The starting design is an antibody Fv facing a phosphopantetheine-binding protein from Pseudomonas.

The target sequence: MSLESDIQELFIAKLGSAITSKTALTDRLTDIVSLTEIIKSIENKFDVVLSDDMVAQAKTVGSLVTMVEIERDSLGRSGPRQMDY

The starting design: VH: DVQLQESGPSLVKPSQTLSLTCSVTGDSIENEEWSWIRKFPGNRLEYMGYVSYSGSTLYNPSLKSRISITRDTSKNQYYLDLNSVTTEDTATYYCANIDLDYWGQGTLVTVSA VL: DIVLTQSPATLSVTPGNSVSLSCRASQSIIYFLHWYQQKSHESPRLLIKYGSVRASGIPSRFRGRGRGTRFRLSINSVETEDFGMYFCQQDYGWTSTFGGGTKLEIK

Folding the sequences together gives this model.
């Protein structure tokens, strides 16, 4: 299961609409409650931390996927991931 | 594959409005956000602004009240209007998505009396 | 505005040799820096996103590094098709900005 499809499913579960890597975040996620919930779900599912500054700079779902990939790789270099076990 | 194509006049007189069209194929503009960028003689690039699928805009402050970016989802097109042009607006103009990973071919616009 | 300063302005290289291009930001941009190639009469082509992630279809000889204010693009074993302009771009600030470019030319 790809990182991208897992993140897309979290957005679909909350927003109920078609989501692709090009789906814009700048207008669709102006509801701070919905965005916070999706980000928390991502952080919990992938065991990463996304700062408010990083989230604010994500312009598309694909941007966010790339940021999660970078943050997971940083943690993976420090030690084994829990999901791997 | 996504393709973008700029169209519009190649010559505009000072004080007139520069109007360009970006035609998008292979993707719906409703689900992405779209930018305009220009390259001046001497290879300096300037980000001009974007329009969201809902019509919200963000403009480079250096262009303030001169710039307008709009869209027509029924034609799958975005537009640039730049008012009160001078010779310093001579540049190659590009449309691109907000991530800047899809670019049009560019169109040279010369502002000259 | 976040100013990106690219150096050197021009790099002359013999094909087969390796080069490194620099981009310095006037303030921290974390890793919100992207690299583009532009050949004569072509549009810019995204090479590296977020300082280090190659865009789709980009050869592995292109590598990006950096975080904070200092970023580098390395091209290992330069090929003849690599000559052209290279730009860095940041999208951390409210308004995206570009560096002044580095021209990669044949020696």

Numbering runs sequentially along each chain. HC and LC mark the binder's heavy and light chains, and unmarked residues are the target's. Every structure and outcome here comes from computation, with no assay behind it.

The HC sits on the target's loops, where HC Asp99 and HC Asp101 form salt bridges with Lys22, and HC Ser52 and HC Ser54 hydrogen-bond to Asp27. The LC covers a helical face, with LC Tyr31, LC Phe32 and LC Tyr50 spread over Met54, Thr66, Met67 and Ile70.

## Variant 1: HC 101 and 102

With glycine in place of HC Asp101 and phenylalanine in place of HC Tyr102, this binder is predicted to grip the target far worse. Both original residues meet Lys22, and glycine cannot keep the salt bridge. That may be the cost, but no reliable pose emerges.

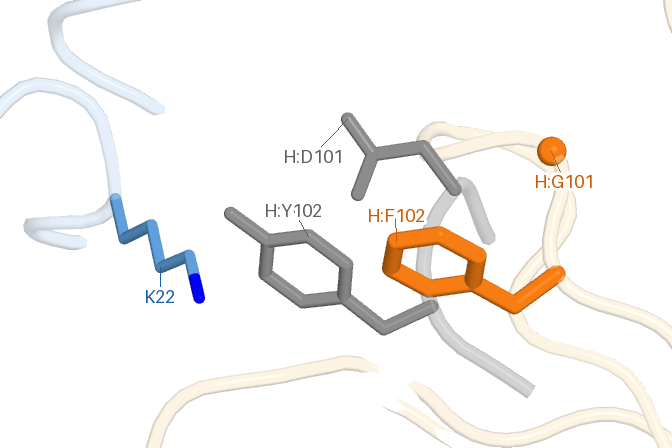
Glycine at HC 101 and phenylalanine at HC 102 near Lys22, with old side chains gray, new ones orange and target residues blue. Each close-up shows one of several predicted models, with close polar atoms joined by dashes; the text counts only contacts that most of the models share.

## Variant 2: HC 31, LC 31 and 50

Putting threonine in place of HC Asn31, leucine in place of LC Tyr31 and tryptophan in place of LC Tyr50 is expected to lower affinity sharply. The tyrosines rest on Ile70 and hydrogen-bond to Glu71 and Ser63, respectively. Both hydroxyls go, though the new arrangement is too uncertain to read.

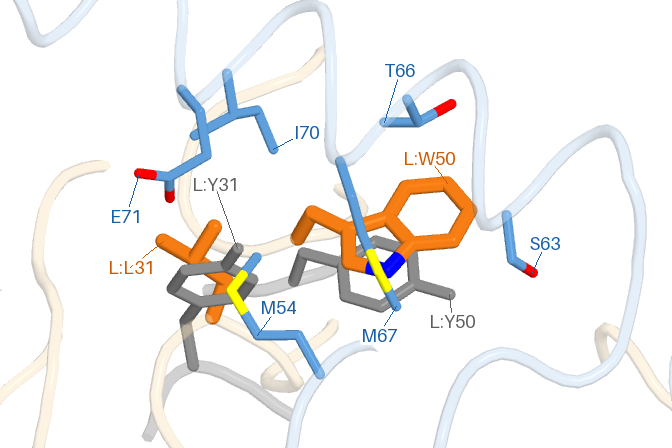
Tryptophan at LC 50 and leucine at LC 31 near Ser63, Ile70 and Glu71.

## Variant 3: HC 50, LC 32

For predicted binding, phenylalanine in place of HC Tyr50 with tyrosine in place of LC Phe32 is harmful. HC Tyr50 only grazes Thr26, whereas LC Phe32 lies against Met54, Gln57 and Met67. An added hydroxyl may sit poorly among those methionines, but there is no dependable pose to check.

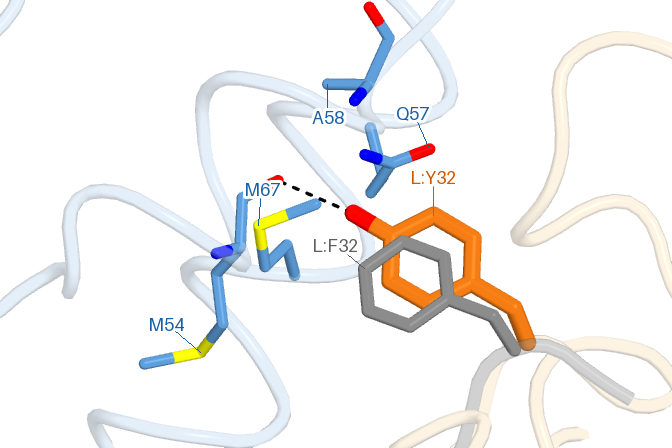
Tyrosine at LC 32 near Met54, Gln57 and Met67.

## Variant 4: HC 33, LC 50

With tyrosine in place of HC Glu33 and arginine in place of LC Tyr50, the modelled grip is weaker. Both newcomers lie against the target, but the hydrogen bonds to Thr26 and Ser63 disappear, as does the backbone bond between LC Asp91 and Lys59. The new packing apparently fails to compensate.

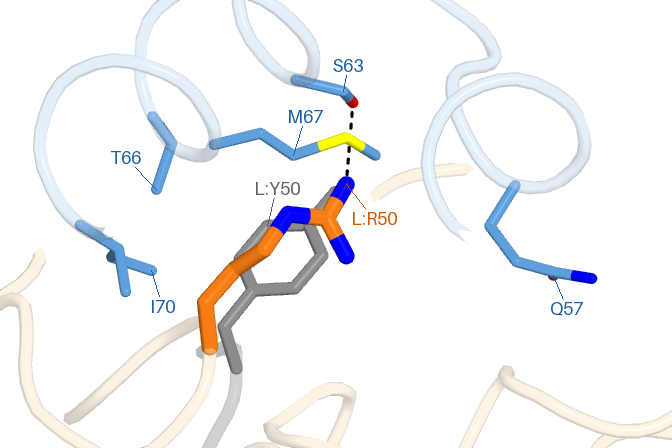
Arginine at LC 50 near Thr66, Met67 and Ile70.

## Variant 5: HC 102, LC 93

Arginine in place of HC Tyr102, together with phenylalanine in place of LC Gly93, is expected to lower affinity greatly. One puts positive charge beside Lys22, and the other adds bulk near Gln57. Either could interfere, and the binder's placement is unresolved.

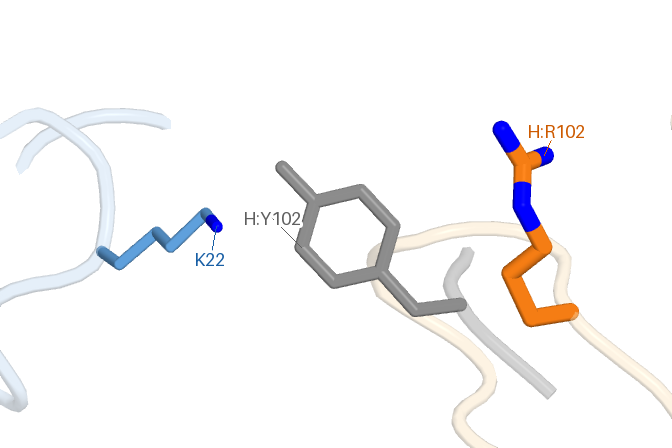
Arginine at HC 102 near Lys22.

## Variant 6: HC 32, LC 91

For computed binding, asparagine in place of HC Glu32 with serine in place of LC Asp91 is detrimental. The glutamate rests on Lys22, and the aspartate pairs with Lys59. Removing acids beside lysines plausibly weakens attraction, although no trustworthy pose confirms it.

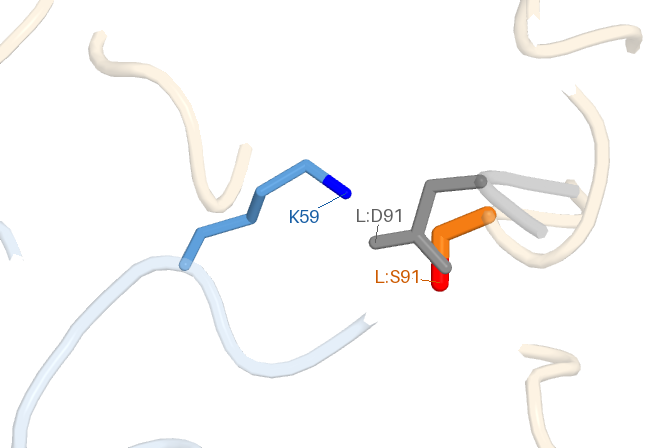
Serine at LC 91 near Lys59.

## Variant 7: HC 31, 33 and 102

With tyrosine in place of HC Asn31, aspartate in place of HC Glu33 and tryptophan in place of HC Tyr102, the binder is predicted to grip better. Where asparagine hardly reached the target, HC Tyr31 leans on Arg28 and makes a backbone-to-backbone hydrogen bond with Ala24. The shorter HC Asp33 keeps the bond to Thr26 without crowding the like charge of Asp27, and HC Trp102 still covers Lys22.

Any of these could contribute. All three carry forward in the best design so far.

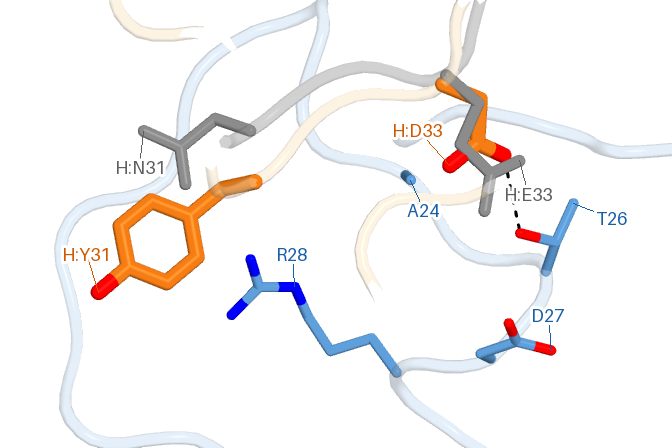
Aspartate at HC 33 and tyrosine at HC 31 near Ala24, Thr26, Asp27 and Arg28.

## Variant 8: HC 32 and 99

Methionine in place of HC Glu32, with glutamate in place of HC Asp99, is expected to raise affinity. Methionine keeps the packing on Lys22, so that contact needs no acid. HC Glu99 retains the Lys22 salt bridge and Thr60 hydrogen bond, and adds a bond to Ser63, presumably through its longer reach. Both substitutions join the best design so far.

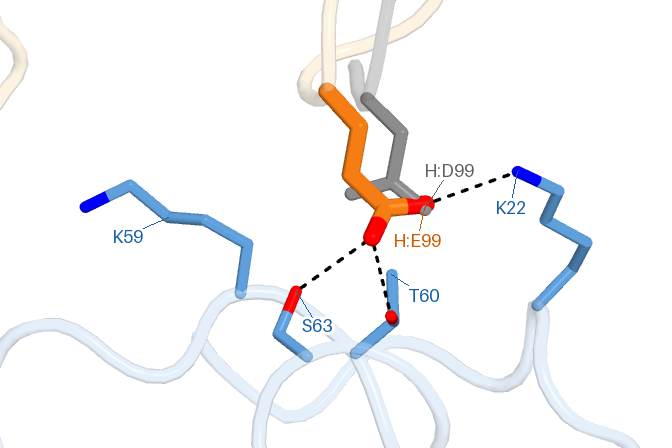
Glutamate at HC 99 near Lys22, Thr60 and Ser63.

## Variant 9: HC 101, LC 32

For predicted binding, glycine in place of HC Asp101 with leucine in place of LC Phe32 is very harmful. Glycine gives up a salt bridge to Lys22, while leucine keeps Gln57 but loses Met54 and Met67. Both halves of the interface suffer, so the blame cannot be divided.

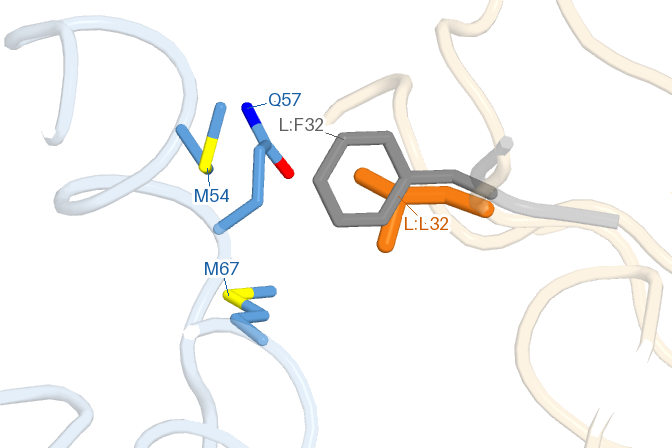
Leucine at LC 32 near Met54, Gln57 and Met67.

## Variant 10: HC 33, LC 50 and 92

With glycine in place of HC Asp33, aspartate in place of LC Tyr50 and phenylalanine in place of LC Tyr92, the computed grip is far weaker. The groups that bond to Thr26 and Asp53 are removed, and a charge replaces the ring on Met67 and Ile70. These are plausible costs, though the pose itself is uncertain.

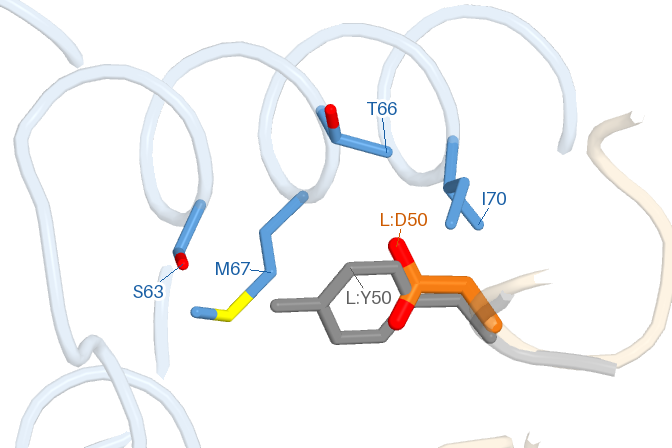
Aspartate at LC 50, laid onto the earlier design's pose, near Ser63, Thr66, Met67 and Ile70.

## Variant 11: HC 30, LC 50

Threonine in place of HC Glu30, with phenylalanine in place of LC Tyr50, is expected to increase affinity. HC 30 makes no lasting contact either way. LC Phe50 trades the Ser63 hydrogen bond for packing against that residue and stays on Thr66, Met67 and Ile70, while LC Arg67 gains a salt bridge with Glu71.

A nonpolar ring seems to suit this largely hydrophobic patch, although its effect is not isolated. The best design so far takes both substitutions.

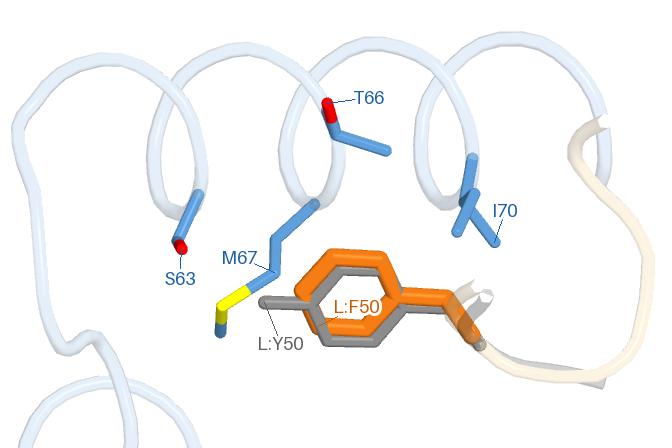
Phenylalanine at LC 50 near Ser63, Thr66, Met67 and Ile70.

## Variant 12: HC 99, LC 50

For modelled binding, serine in place of HC Glu99 with lysine in place of LC Phe50 is severely damaging. Serine only brushes Thr60, giving up the Lys22 salt bridge and the bonds to Thr60 and Ser63. Lysine keeps the ring's neighbors and bonds to Ser63, but brings charge to a greasy surface. Both changes may hurt.

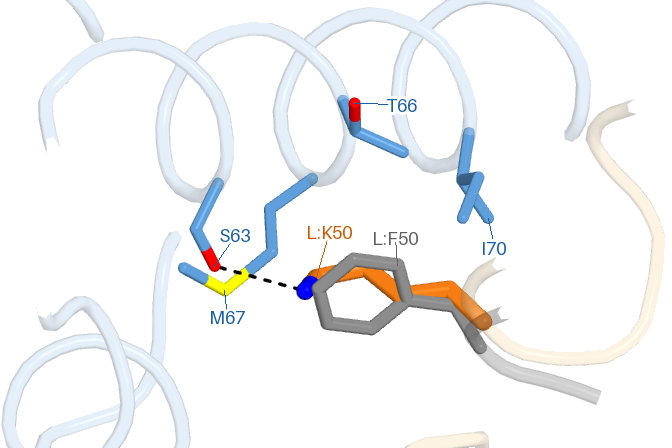
Lysine at LC 50 near Ser63, Thr66, Met67 and Ile70.

## Variant 13: HC 33, LC 52 and 92

With tyrosine in place of HC Asp33, and arginine in place of both LC Ser52 and LC Tyr92, the predicted grip is much worse. HC Tyr33 now bonds to the backbone of Thr26. The arginines gain salt bridges, LC Arg52 with Asp73 and LC Arg92 with Asp53, though the former also approaches the like-charged Arg77. The contacts do not readily explain so large a drop.

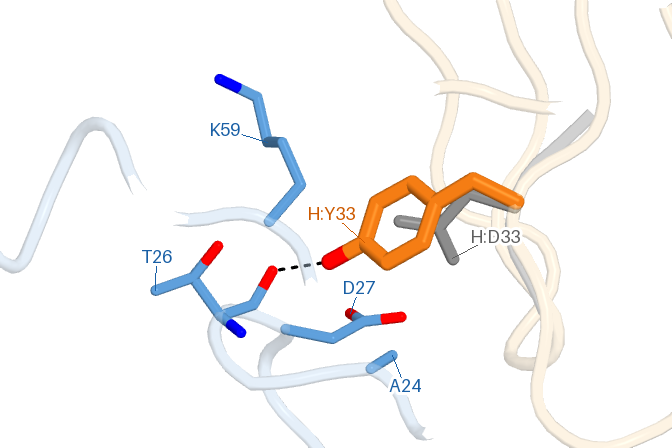
Tyrosine at HC 33 near Ala24, Thr26 and Asp27.

## Variant 14: HC 50, LC 31 and 49

Putting leucine in place of HC Tyr50, asparagine in place of LC Tyr31 and phenylalanine in place of LC Lys49 is expected to cut affinity sharply. Of the originals, only LC Tyr31 is well engaged, spanning Met54, Ile70 and Glu71. Asparagine is probably too short for that job, but no credible pose is available.

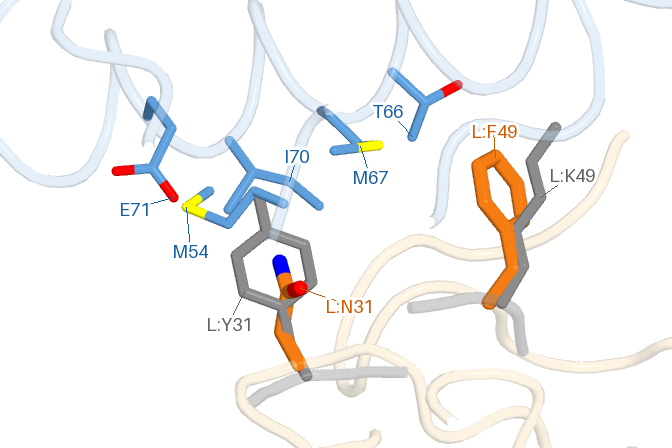
Asparagine at LC 31 and phenylalanine at LC 49, laid onto the earlier design's pose, near Met54, Thr66, Ile70 and Glu71.

## Variant 15: HC 52, LC 30

For predicted binding, threonine in place of HC Ser52 with alanine in place of LC Ile30 makes little difference. Threonine preserves the hydrogen bond to Asp27, and the isoleucine was only skimming Asp53 and Met54. Neither substitution is kept.

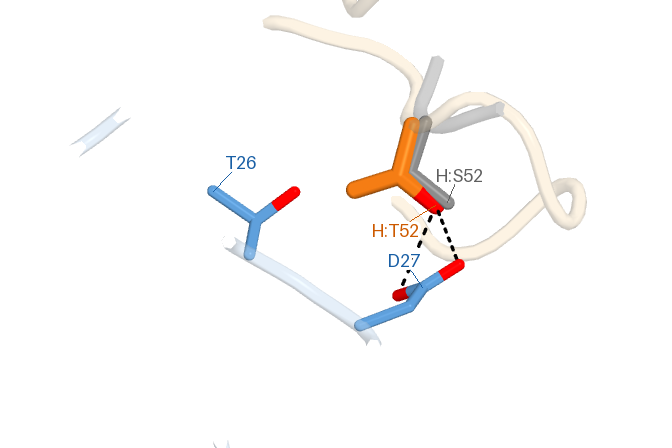
Threonine at HC 52 near Thr26 and Asp27.

## Variant 16: LC 32 and 49

With isoleucine in place of LC Phe32 and phenylalanine in place of LC Lys49, the modelled grip is far worse. Like leucine, isoleucine loses both methionines, which suggests that the broad ring matters. LC Phe49 settles against Thr66, but the binder shifts, and HC contacts with Lys22, Ala24 and Thr26 break.

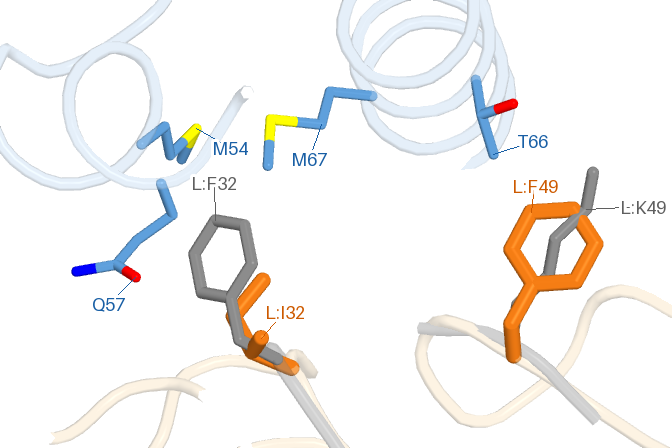
Isoleucine at LC 32 and phenylalanine at LC 49 near Met54, Gln57, Thr66 and Met67.

## Variant 17: HC 52 and 53, LC 49

Alanine in place of HC Ser52, valine in place of HC Tyr53 and glutamate in place of LC Lys49 are together expected to leave affinity about intact. The HC substitutions give up hydrogen bonds and packing around Asp27 and Arg28, and LC 49 stays marginal. LC Arg65 newly meets Tyr85, but the contacts do not clearly explain this tolerance. These substitutions are not kept.

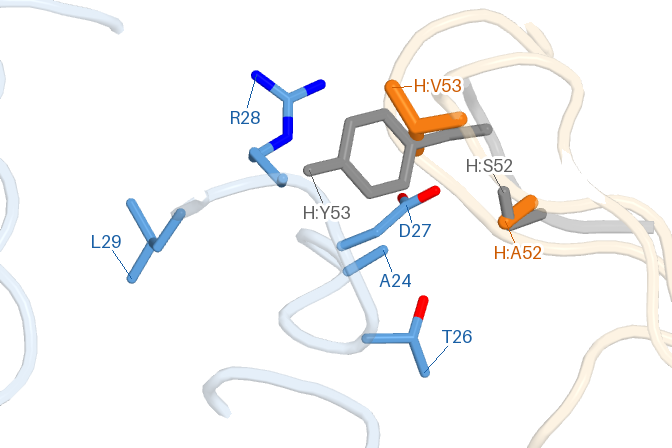
Valine at HC 53 and alanine at HC 52 near Ala24, Asp27 and Arg28.

## What the target wants

The best design overall is variant 11, which includes the substitutions from variants 7 and 8. It is predicted to bind far better than the start, with moderate confidence in its interface.

Its sequence: VH: DVQLQESGPSLVKPSQTLSLTCSVTGDSITYMDWSWIRKFPGNRLEYMGYVSYSGSTLYNPSLKSRISITRDTSKNQYYLDLNSVTTEDTATYYCANIELDWWGQGTLVTVSA VL: DIVLTQSPATLSVTPGNSVSLSCRASQSIIYFLHWYQQKSHESPRLLIKFGSVRASGIPSRFRGRGRGTRFRLSINSVETEDFGMYFCQQDYGWTSTFGGGTKLEIK

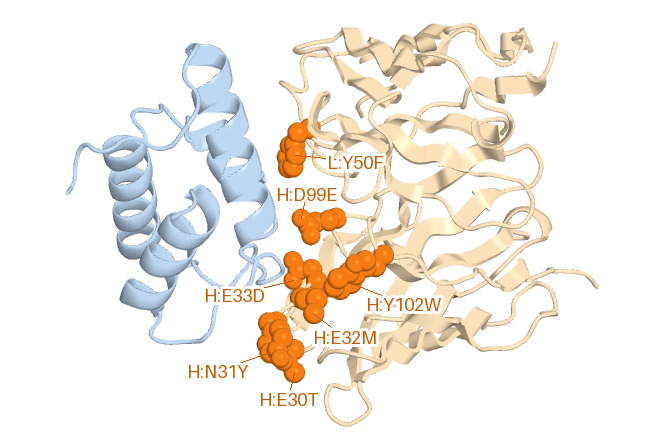
The final complex, with the target pale blue, the binder pale orange and side chains that differ from the start as orange spheres.

Because the substitutions always come in groups, each positional preference is an inference. On the loops, the predictions favor surrounding Lys22 with acids, glutamate at HC 99 and aspartate at HC 101, backed by methionine at HC 32 and tryptophan at HC 102. They also favor a short acid at HC 33 for Thr26, and tyrosine at HC 31 beside Ala24 and Arg28. HC 52, HC 53 and LC 30 appear more forgiving.

On the helices, the predictions favor aromatic rings: phenylalanine at LC 32 and LC 50 for the surface around Met54, Met67 and Ile70, and tyrosine at LC 31 and LC 92, where a hydroxyl can reach Glu71 or Asp53. They argue against stripping the acids from HC 99, HC 101 or LC 91, putting tyrosine at HC 33, placing a charge at LC 50, or replacing the ring at LC 32 with a branched aliphatic side chain.